Substitutions in a Nanobody Against Coactosin-like Protein

The target is coactosin-like protein from Mytilus.

Target sequence: MEFTGFRKIAILDDQEAVTIAYKDVRDDHTDTKWLLLKYSAENKIVLHWTGSDCGKFFAKFTDKVRLFAFIRLDFEEKGPETIKRTKFVLLSWIGQDVANEKRQRVHGDRECIKSVIKDYDCELCLYEETGIDEKLILQKVEEAETK

Starting nanobody sequence: DVQLVESGGGLVQAGGSLRLSCAASGFAISDLGSYWGRQAPGKGREWVSGIGRSASNTAYASSVKGRFTISRDNAKNTLYLQMNNLKPEDTALYYCVKSYIKESDDDERGGYYDYWGQGTQVTVSS

The structures behind every contact and outcome below were computed, not measured, and each variant was judged on its modelled binding interface; residues are numbered sequentially along each chain.

1. The first variant carried p.Arg53Thr + p.Ile101Phe and was compared with the starting design, the first template (the best design so far). From what the model says, this pair likely diminishes binding. In the template, Arg53 in CDR2 made a backbone hydrogen bond to target Asp24 and packed against Asp24 and Thr30, while Ile101 in CDR3 packed on target Trp49. The variant's interface was not predicted with confidence, so its new contacts cannot be read. One plausible factor is that threonine is shorter than arginine and uncharged beside an acidic residue. The template was kept.

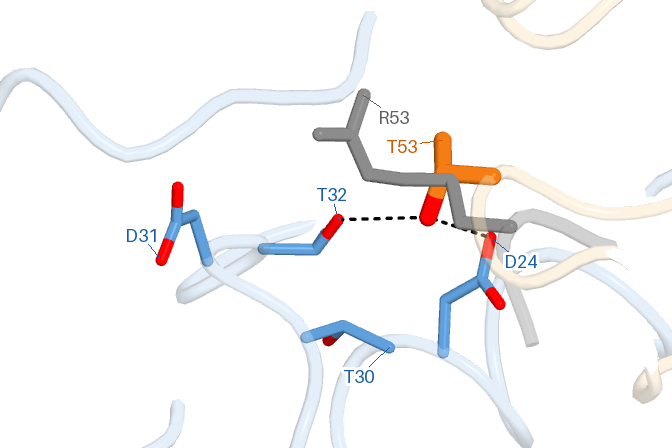
Close-up of p.Arg53Thr, with the old side chain in gray, the new one in orange, and target residues Asp24, Thr30, Asp31 and Thr32 in blue. Each close-up shows one of several predicted models, with close polar atoms joined by dashes; some don't hold up in repeat predictions, and the text doesn't count them.

2. The next variant combined p.Ser54Val + p.Ala59Trp: a worse binder, by prediction. Both positions lie in CDR2. Ser54 had hydrogen-bonded to target Asp27, and Ala59 made only slight contact with target Ile20. No reliable placement emerged for either new side chain. Valine cannot form the side-chain hydrogen bond that serine offered to Asp27, which may have contributed; the share due to the large tryptophan is unknown. The template stayed the same.

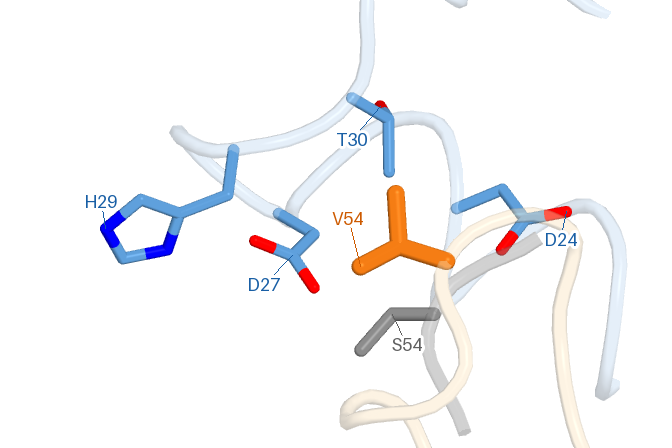
Close-up of p.Ser54Val, with target residues Asp24, Asp27, His29 and Thr30.

3. In silico, p.Gly50Val + p.Glu103Arg should lower affinity for the target. Gly50, in CDR2, lay at the edge of the contact with target Ile20. Glu103, in CDR3, formed a salt bridge with target Lys56. The variant's binding pose was too uncertain to interpret, but arginine places a positive charge where the template had a negative one facing a lysine, so repulsion probably replaced attraction. The template was retained.

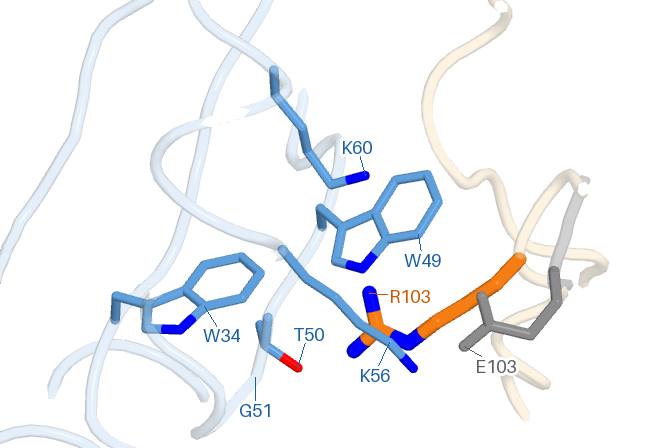
Close-up of p.Glu103Arg, laid onto the earlier design's pose, with target residues including Trp49, Lys56 and Lys60.

4. Once the p.Arg53Leu + p.Asn57Phe variant is considered, binding of the nanobody to the target is expected to decrease relative to the template. Both substitutions fell in CDR2. Arg53 had the contacts described in the first trial. Asn57 was busier: its side chain hydrogen-bonded to the backbone of target Lys23 and to Asp24 and Asp27, and it also packed on Lys23. The model did not settle on a dependable arrangement for the variant. Two nonpolar side chains in a polar, acidic patch probably left hydrogen-bonding groups unsatisfied. The template was unchanged.

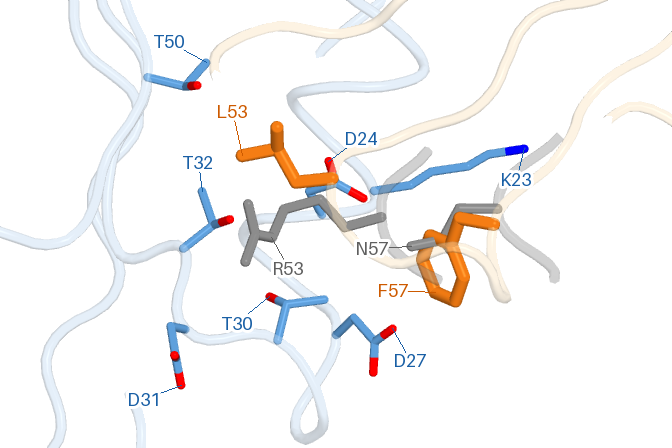
Close-up of p.Arg53Leu and p.Asn57Phe, with target residues including Lys23, Asp24, Asp27 and Thr30.

5. The substitutions p.Gly52Leu + p.Glu103Tyr are likely, relative to the template, detrimental to binding the target. Gly52 in CDR2 just brushed target Ile20 and Asp24, whereas Glu103 in CDR3 supplied the salt bridge to target Lys56. The new interface was not confidently modelled. Tyrosine is aromatic and can pack, but it carries no negative charge to pair with the lysine, and that loss may explain part of the result. The template was kept.

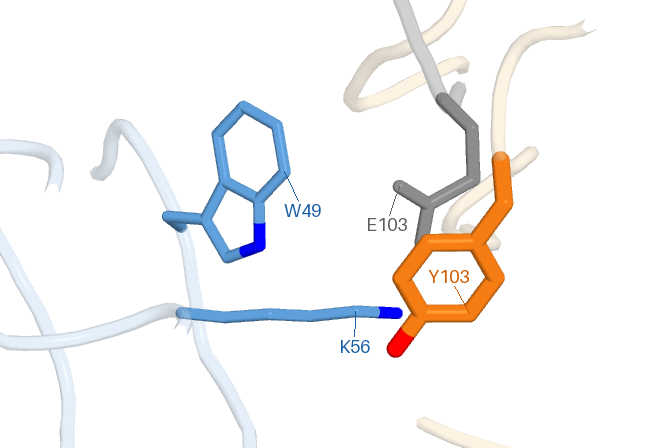
Close-up of p.Glu103Tyr, laid onto the earlier design's pose, with target residues Trp49 and Lys56.

6. Modeling suggested that, upon p.Gly52Arg + p.Thr58Gln, the nanobody lost affinity for the target. Gly52 touched target Ile20 and Asp24 only lightly, and Thr58, also in CDR2, used its backbone to hydrogen-bond to target Lys23. The variant's contacts could not be assigned with any confidence. Arginine's charge might have been expected to suit nearby Asp24, so the likelier difficulty is its bulk at a position occupied by glycine. The template did not change.

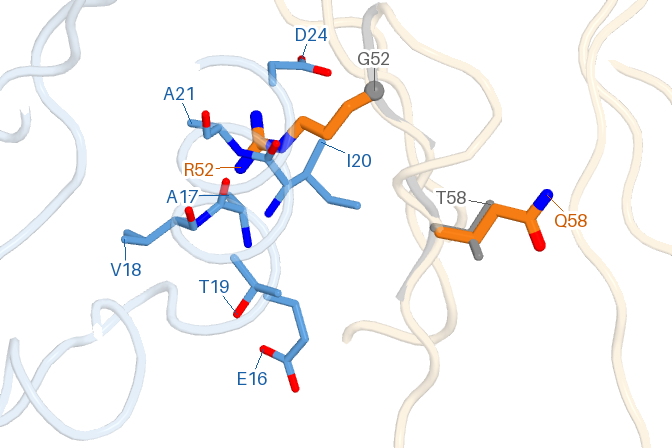
Close-up of p.Gly52Arg and p.Thr58Gln, laid onto the earlier design's pose, with target residues including Glu16, Ile20 and Asp24.

7. From what the model says, p.Gly50Glu + p.Gly111Ile likely diminishes binding. Gly50 in CDR2 sat lightly against target Ile20, and Gly111 in CDR3 lay close to target His48 and Trp49 without packing firmly. The prediction gave no clear view of how the variant would sit. Glutamate brings a charge toward a nonpolar isoleucine, a poor match that may have counted against the pair. The template was retained.

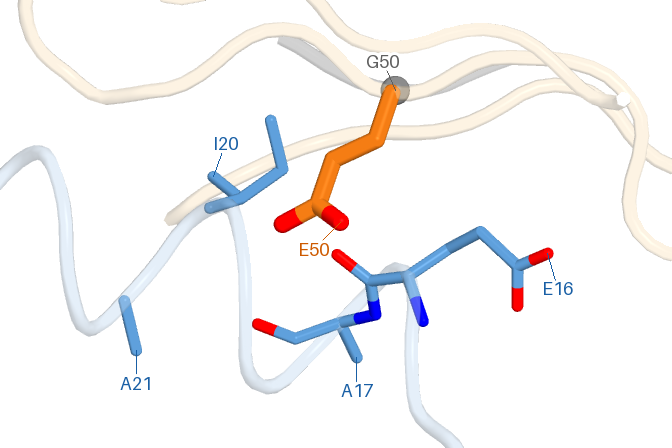
Close-up of p.Gly50Glu, laid onto the earlier design's pose, with target residues Glu16, Ala17, Ile20 and Ala21.

8. The variant p.Ser54Phe + p.Ser56Tyr: a worse binder, again by prediction. In CDR2, Ser54 had hydrogen-bonded to target Asp27, while Ser56 made only glancing contact with the same aspartate. The model offered no dependable pose for the two aromatic replacements. Phenylalanine, like valine at this position, lacks a polar side-chain group for Asp27, which is a probable disadvantage. The effect of tyrosine at 56 cannot be separated from it. The template stayed in place.

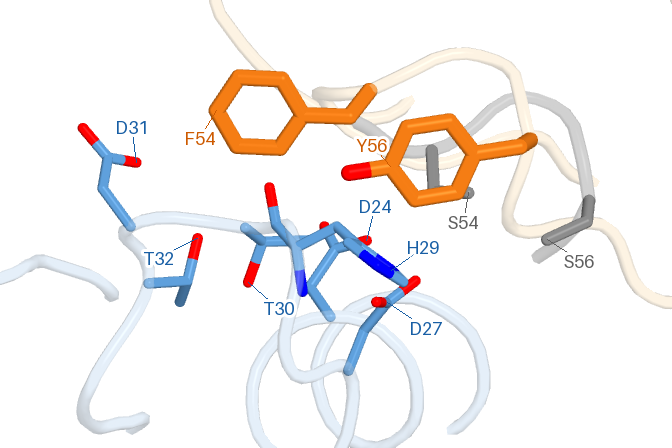
Close-up of p.Ser54Phe and p.Ser56Tyr, with target residues including Asp24, Asp27, His29 and Thr30.

9. In silico, p.Asn57Met + p.Gly111Gln should lower affinity for the target. Asn57 in CDR2 had its hydrogen bonds to the Lys23 backbone, Asp24 and Asp27 of the target; Gly111 in CDR3 was near His48 and Trp49. The replacement contacts were left unresolved. Methionine is flexible and nonpolar, so it probably could not stand in for asparagine's hydrogen bonding. The template was unchanged.

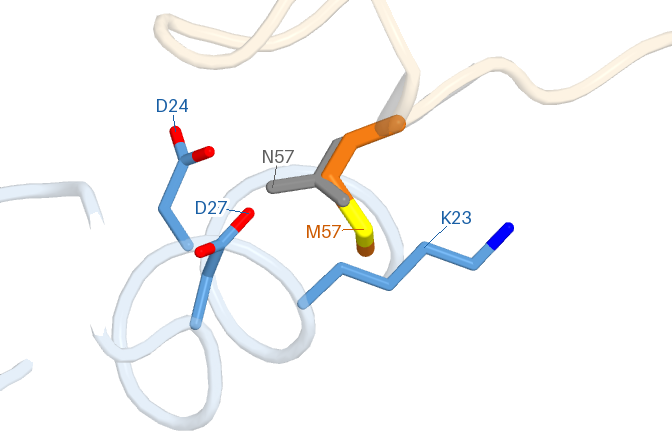
Close-up of p.Asn57Met, laid onto the earlier design's pose, with target residues Lys23, Asp24 and Asp27.

10. Once the p.Asp107Asn + p.Gly110Ala variant is considered, binding of the nanobody to the target is expected to decrease relative to the template. Both positions are in CDR3. Asp107 formed a salt bridge with target Lys60, and Gly110 lay lightly against target His48 and Trp49. The variant was not placed with confidence. Asparagine is close to aspartate in size but has no charge, so a weaker attraction to the lysine is a reasonable inference. The template was kept.

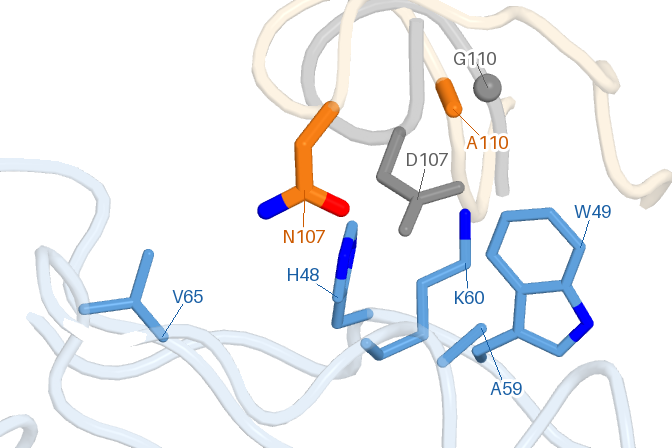
Close-up of p.Asp107Asn and p.Gly110Ala, with target residues including His48, Trp49 and Lys60.

11. The single substitution p.Ala59Leu is likely, relative to the template, strongly beneficial for binding the target. Ala59 in CDR2 had made little more than marginal contact with target Ile20. Leu59 packed on target Glu16, Thr19 and Ile20, and the backbone of Ser54 gained a hydrogen bond to target Asp24. The larger nonpolar side chain probably covers more of this helical surface. Because it was made alone, the predicted gain belongs to this substitution. Leu59 was carried forward in the new template.

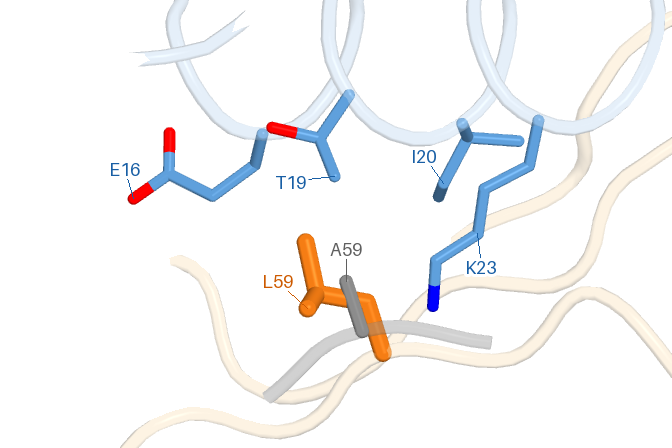
Close-up of p.Ala59Leu, with target residues Glu16, Thr19, Ile20 and Lys23.

12. Modeling suggested that, upon p.Leu32Arg + p.Ser56Arg, the nanobody gained affinity for the target. In CDR1, Leu32 had only skimmed target Thr50; Arg32 packed on target Trp49. In CDR2, Ser56 had barely met target Asp27; Arg56 formed a salt bridge with it and packed on His29 and Thr30. The pose shifted, so Arg53 gained a salt bridge to target Asp31 while Asp107 lost its own to target Lys60. Opposite charge near Asp27 probably helped, though the two substitutions were not tested apart. Arg32 and Arg56 joined Leu59 in the template.

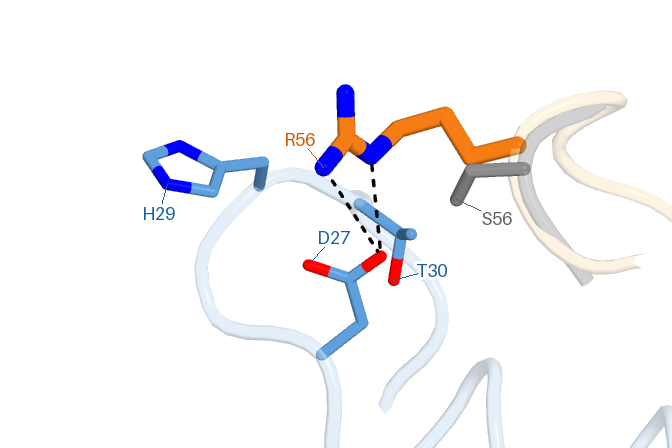
Close-up of p.Ser56Arg, with the old nanobody laid onto the new pose and target residues Asp27, His29 and Thr30.

13. From what the model says, p.Arg53Glu + p.Ile101Thr likely diminishes binding. By now Arg53 paired with target Asp31, hydrogen-bonded to Thr32 and packed on Thr50 and Gly51. Glu53 kept the backbone hydrogen bond to target Asp24 and still hydrogen-bonded around Asp31 and Thr32, but it put a negative charge close to Asp31. That like-charge repulsion may outweigh the polar contacts. In CDR3, Ile101 had packed on target His48, and Thr101 packed on Trp49 instead. The template was retained.

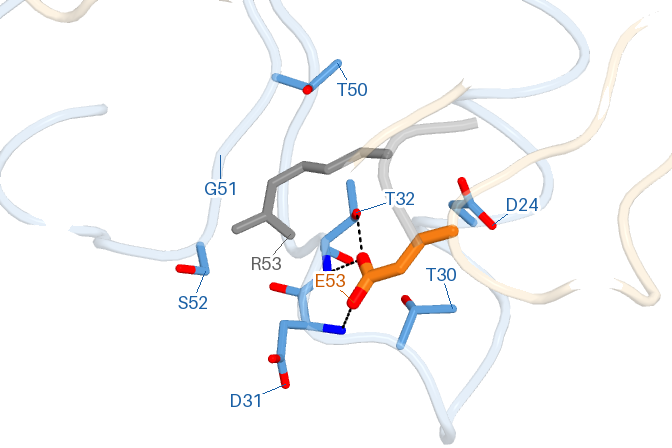
Close-up of p.Arg53Glu, with target residues including Asp24, Thr30, Asp31 and Thr32.

14. The variant p.Arg32Lys + p.Asn57Pro: a far worse binder, according to the model. Lys32 in CDR1 kept the positive charge but lost the packing on target Trp49, touching Thr50 only faintly. In CDR2, Pro57 still packed on target Lys23 but lost asparagine's hydrogen bonds to Asp24 and Asp27. Proline's nonpolar side chain cannot replace those bonds, a likely part of the large predicted drop. The template stayed the same.

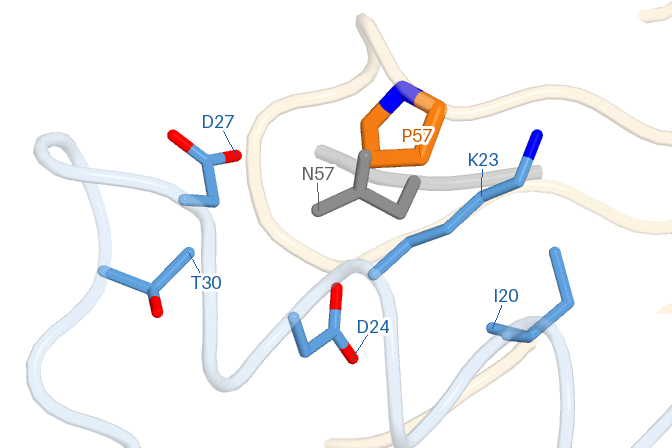
Close-up of p.Asn57Pro, with target residues including Ile20, Lys23, Asp24 and Asp27.

15. In silico, p.Asp31Glu + p.Gly52Pro should lower affinity for the target by a wide margin. The nanobody's own Asp31, in CDR1, lay only loosely near target Thr50, and Gly52 in CDR2 was marginal to target Ile20 and Asp24. No trustworthy interface was predicted for the variant. The earlier contacts were too slight to explain so large an effect, though proline's rigidity in place of flexible glycine may have disturbed the loop. The template was unchanged.

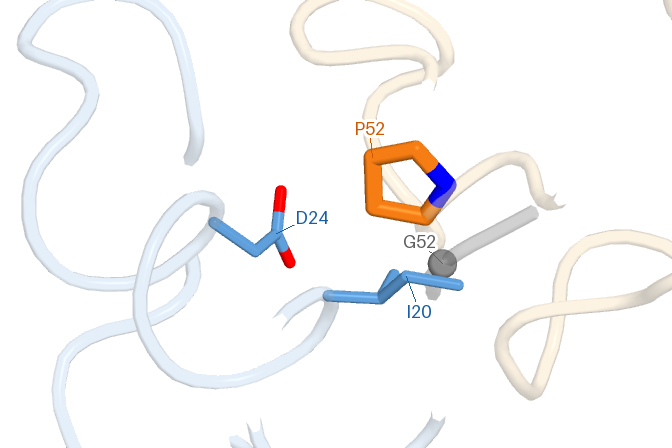
Close-up of p.Gly52Pro, with target residues Ile20 and Asp24.

16. Once the p.Arg53Gln + p.Tyr112Ile variant is considered, binding of the nanobody to the target is expected to increase relative to the template. Gln53 in CDR2 gave up arginine's salt bridge to target Asp31 but kept the backbone hydrogen bond to Asp24, and its side chain hydrogen-bonded to Asp31 and Thr32. In CDR3, Tyr112 had packed on target Asp14 and Val46; Ile112 packed on Leu47, His48 and Trp49, with a backbone hydrogen bond to His48. Glutamine probably succeeds here by being polar without glutamate's repelling charge. The pose also shifted, and the two contributions remain unseparated. Both substitutions were carried forward.

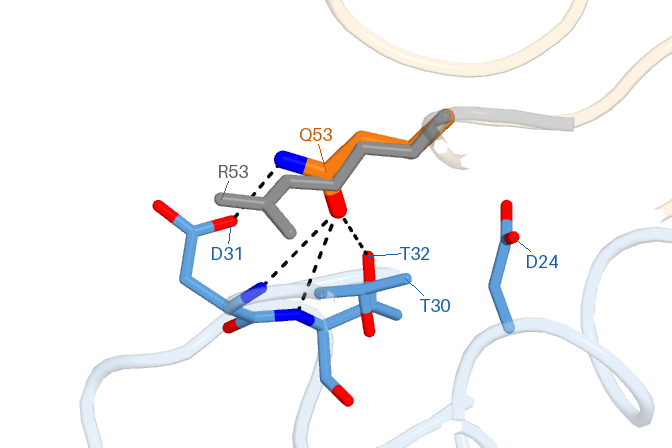
Close-up of p.Arg53Gln, with the old nanobody laid onto the new pose and target residues Asp24, Thr30, Asp31 and Thr32.

17. The single substitution p.Lys102Leu is likely, relative to the template, neutral for binding the target. Lys102 in CDR3 made only faint contact with target Trp49, and so did Leu102. A side chain so little engaged probably has little to lose or gain. The template was kept.

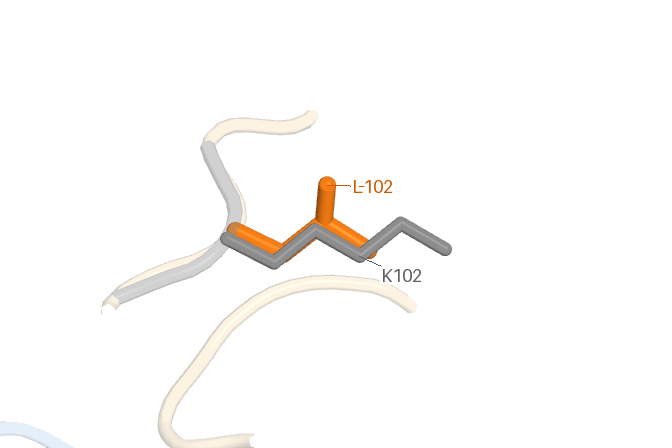
Close-up of p.Lys102Leu, with no target residue close enough to be drawn.

The overall best design was therefore the template from the sixteenth trial, which carried p.Leu32Arg + p.Arg53Gln + p.Ser56Arg + p.Ala59Leu + p.Tyr112Ile and was predicted to bind far better than the starting design.

Final nanobody sequence: DVQLVESGGGLVQAGGSLRLSCAASGFAISDRGSYWGRQAPGKGREWVSGIGQSARNTLYASSVKGRFTISRDNAKNTLYLQMNNLKPEDTALYYCVKSYIKESDDDERGGIYDYWGQGTQVTVSS

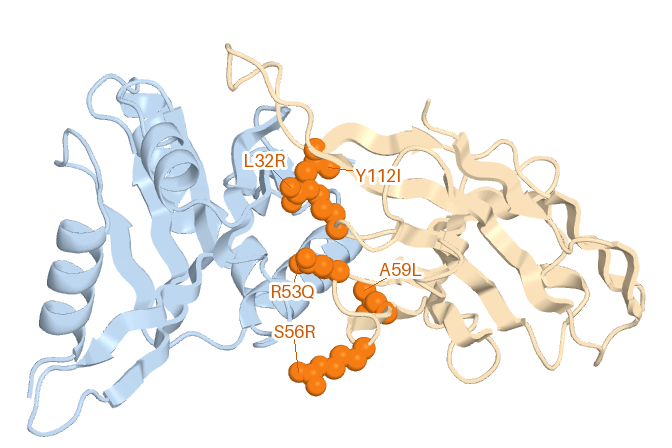
The whole final complex, with the target in pale blue, the nanobody in pale orange, and the side chains that differ from the start as orange spheres.

What the predictions favor is a nanobody that matches three neighboring surfaces. On the helical patch of target Glu16, Thr19 and Ile20, position 59 wants a mid-sized nonpolar side chain. Leucine there is the best-supported lesson, since it was tested alone; tryptophan fared poorly, but only alongside another substitution.

Around target Lys23, Asp24, Asp27 and Asp31, CDR2 should stay polar. Asn57 is best kept, as phenylalanine, methionine and proline all appeared in losing pairs. Ser54 also merits keeping, and arginine at 56 suits Asp27. Position 53 appears to favor a long, polar, uncharged side chain: glutamine came with a gain, whereas threonine, leucine and glutamate came with losses. Glutamine's gain was shared with Ile112, however.

Along the strand bearing Leu47, His48 and Trp49, isoleucine at 101 and 112 offers nonpolar packing, and Arg32 reaches the neighboring Thr50 in the final model. Beside this strand, Glu103 and Asp107 should keep their negative charges for Lys56 and Lys60.

The predictions advise against acidic side chains facing the target's aspartates, positive ones facing its lysines, and replacement of the glycines at 50, 52, 110 and 111. The glycine evidence comes entirely from paired substitutions, so it remains suggestive. Position 102 looks tolerant, on the strength of one substitution, and offers little leverage.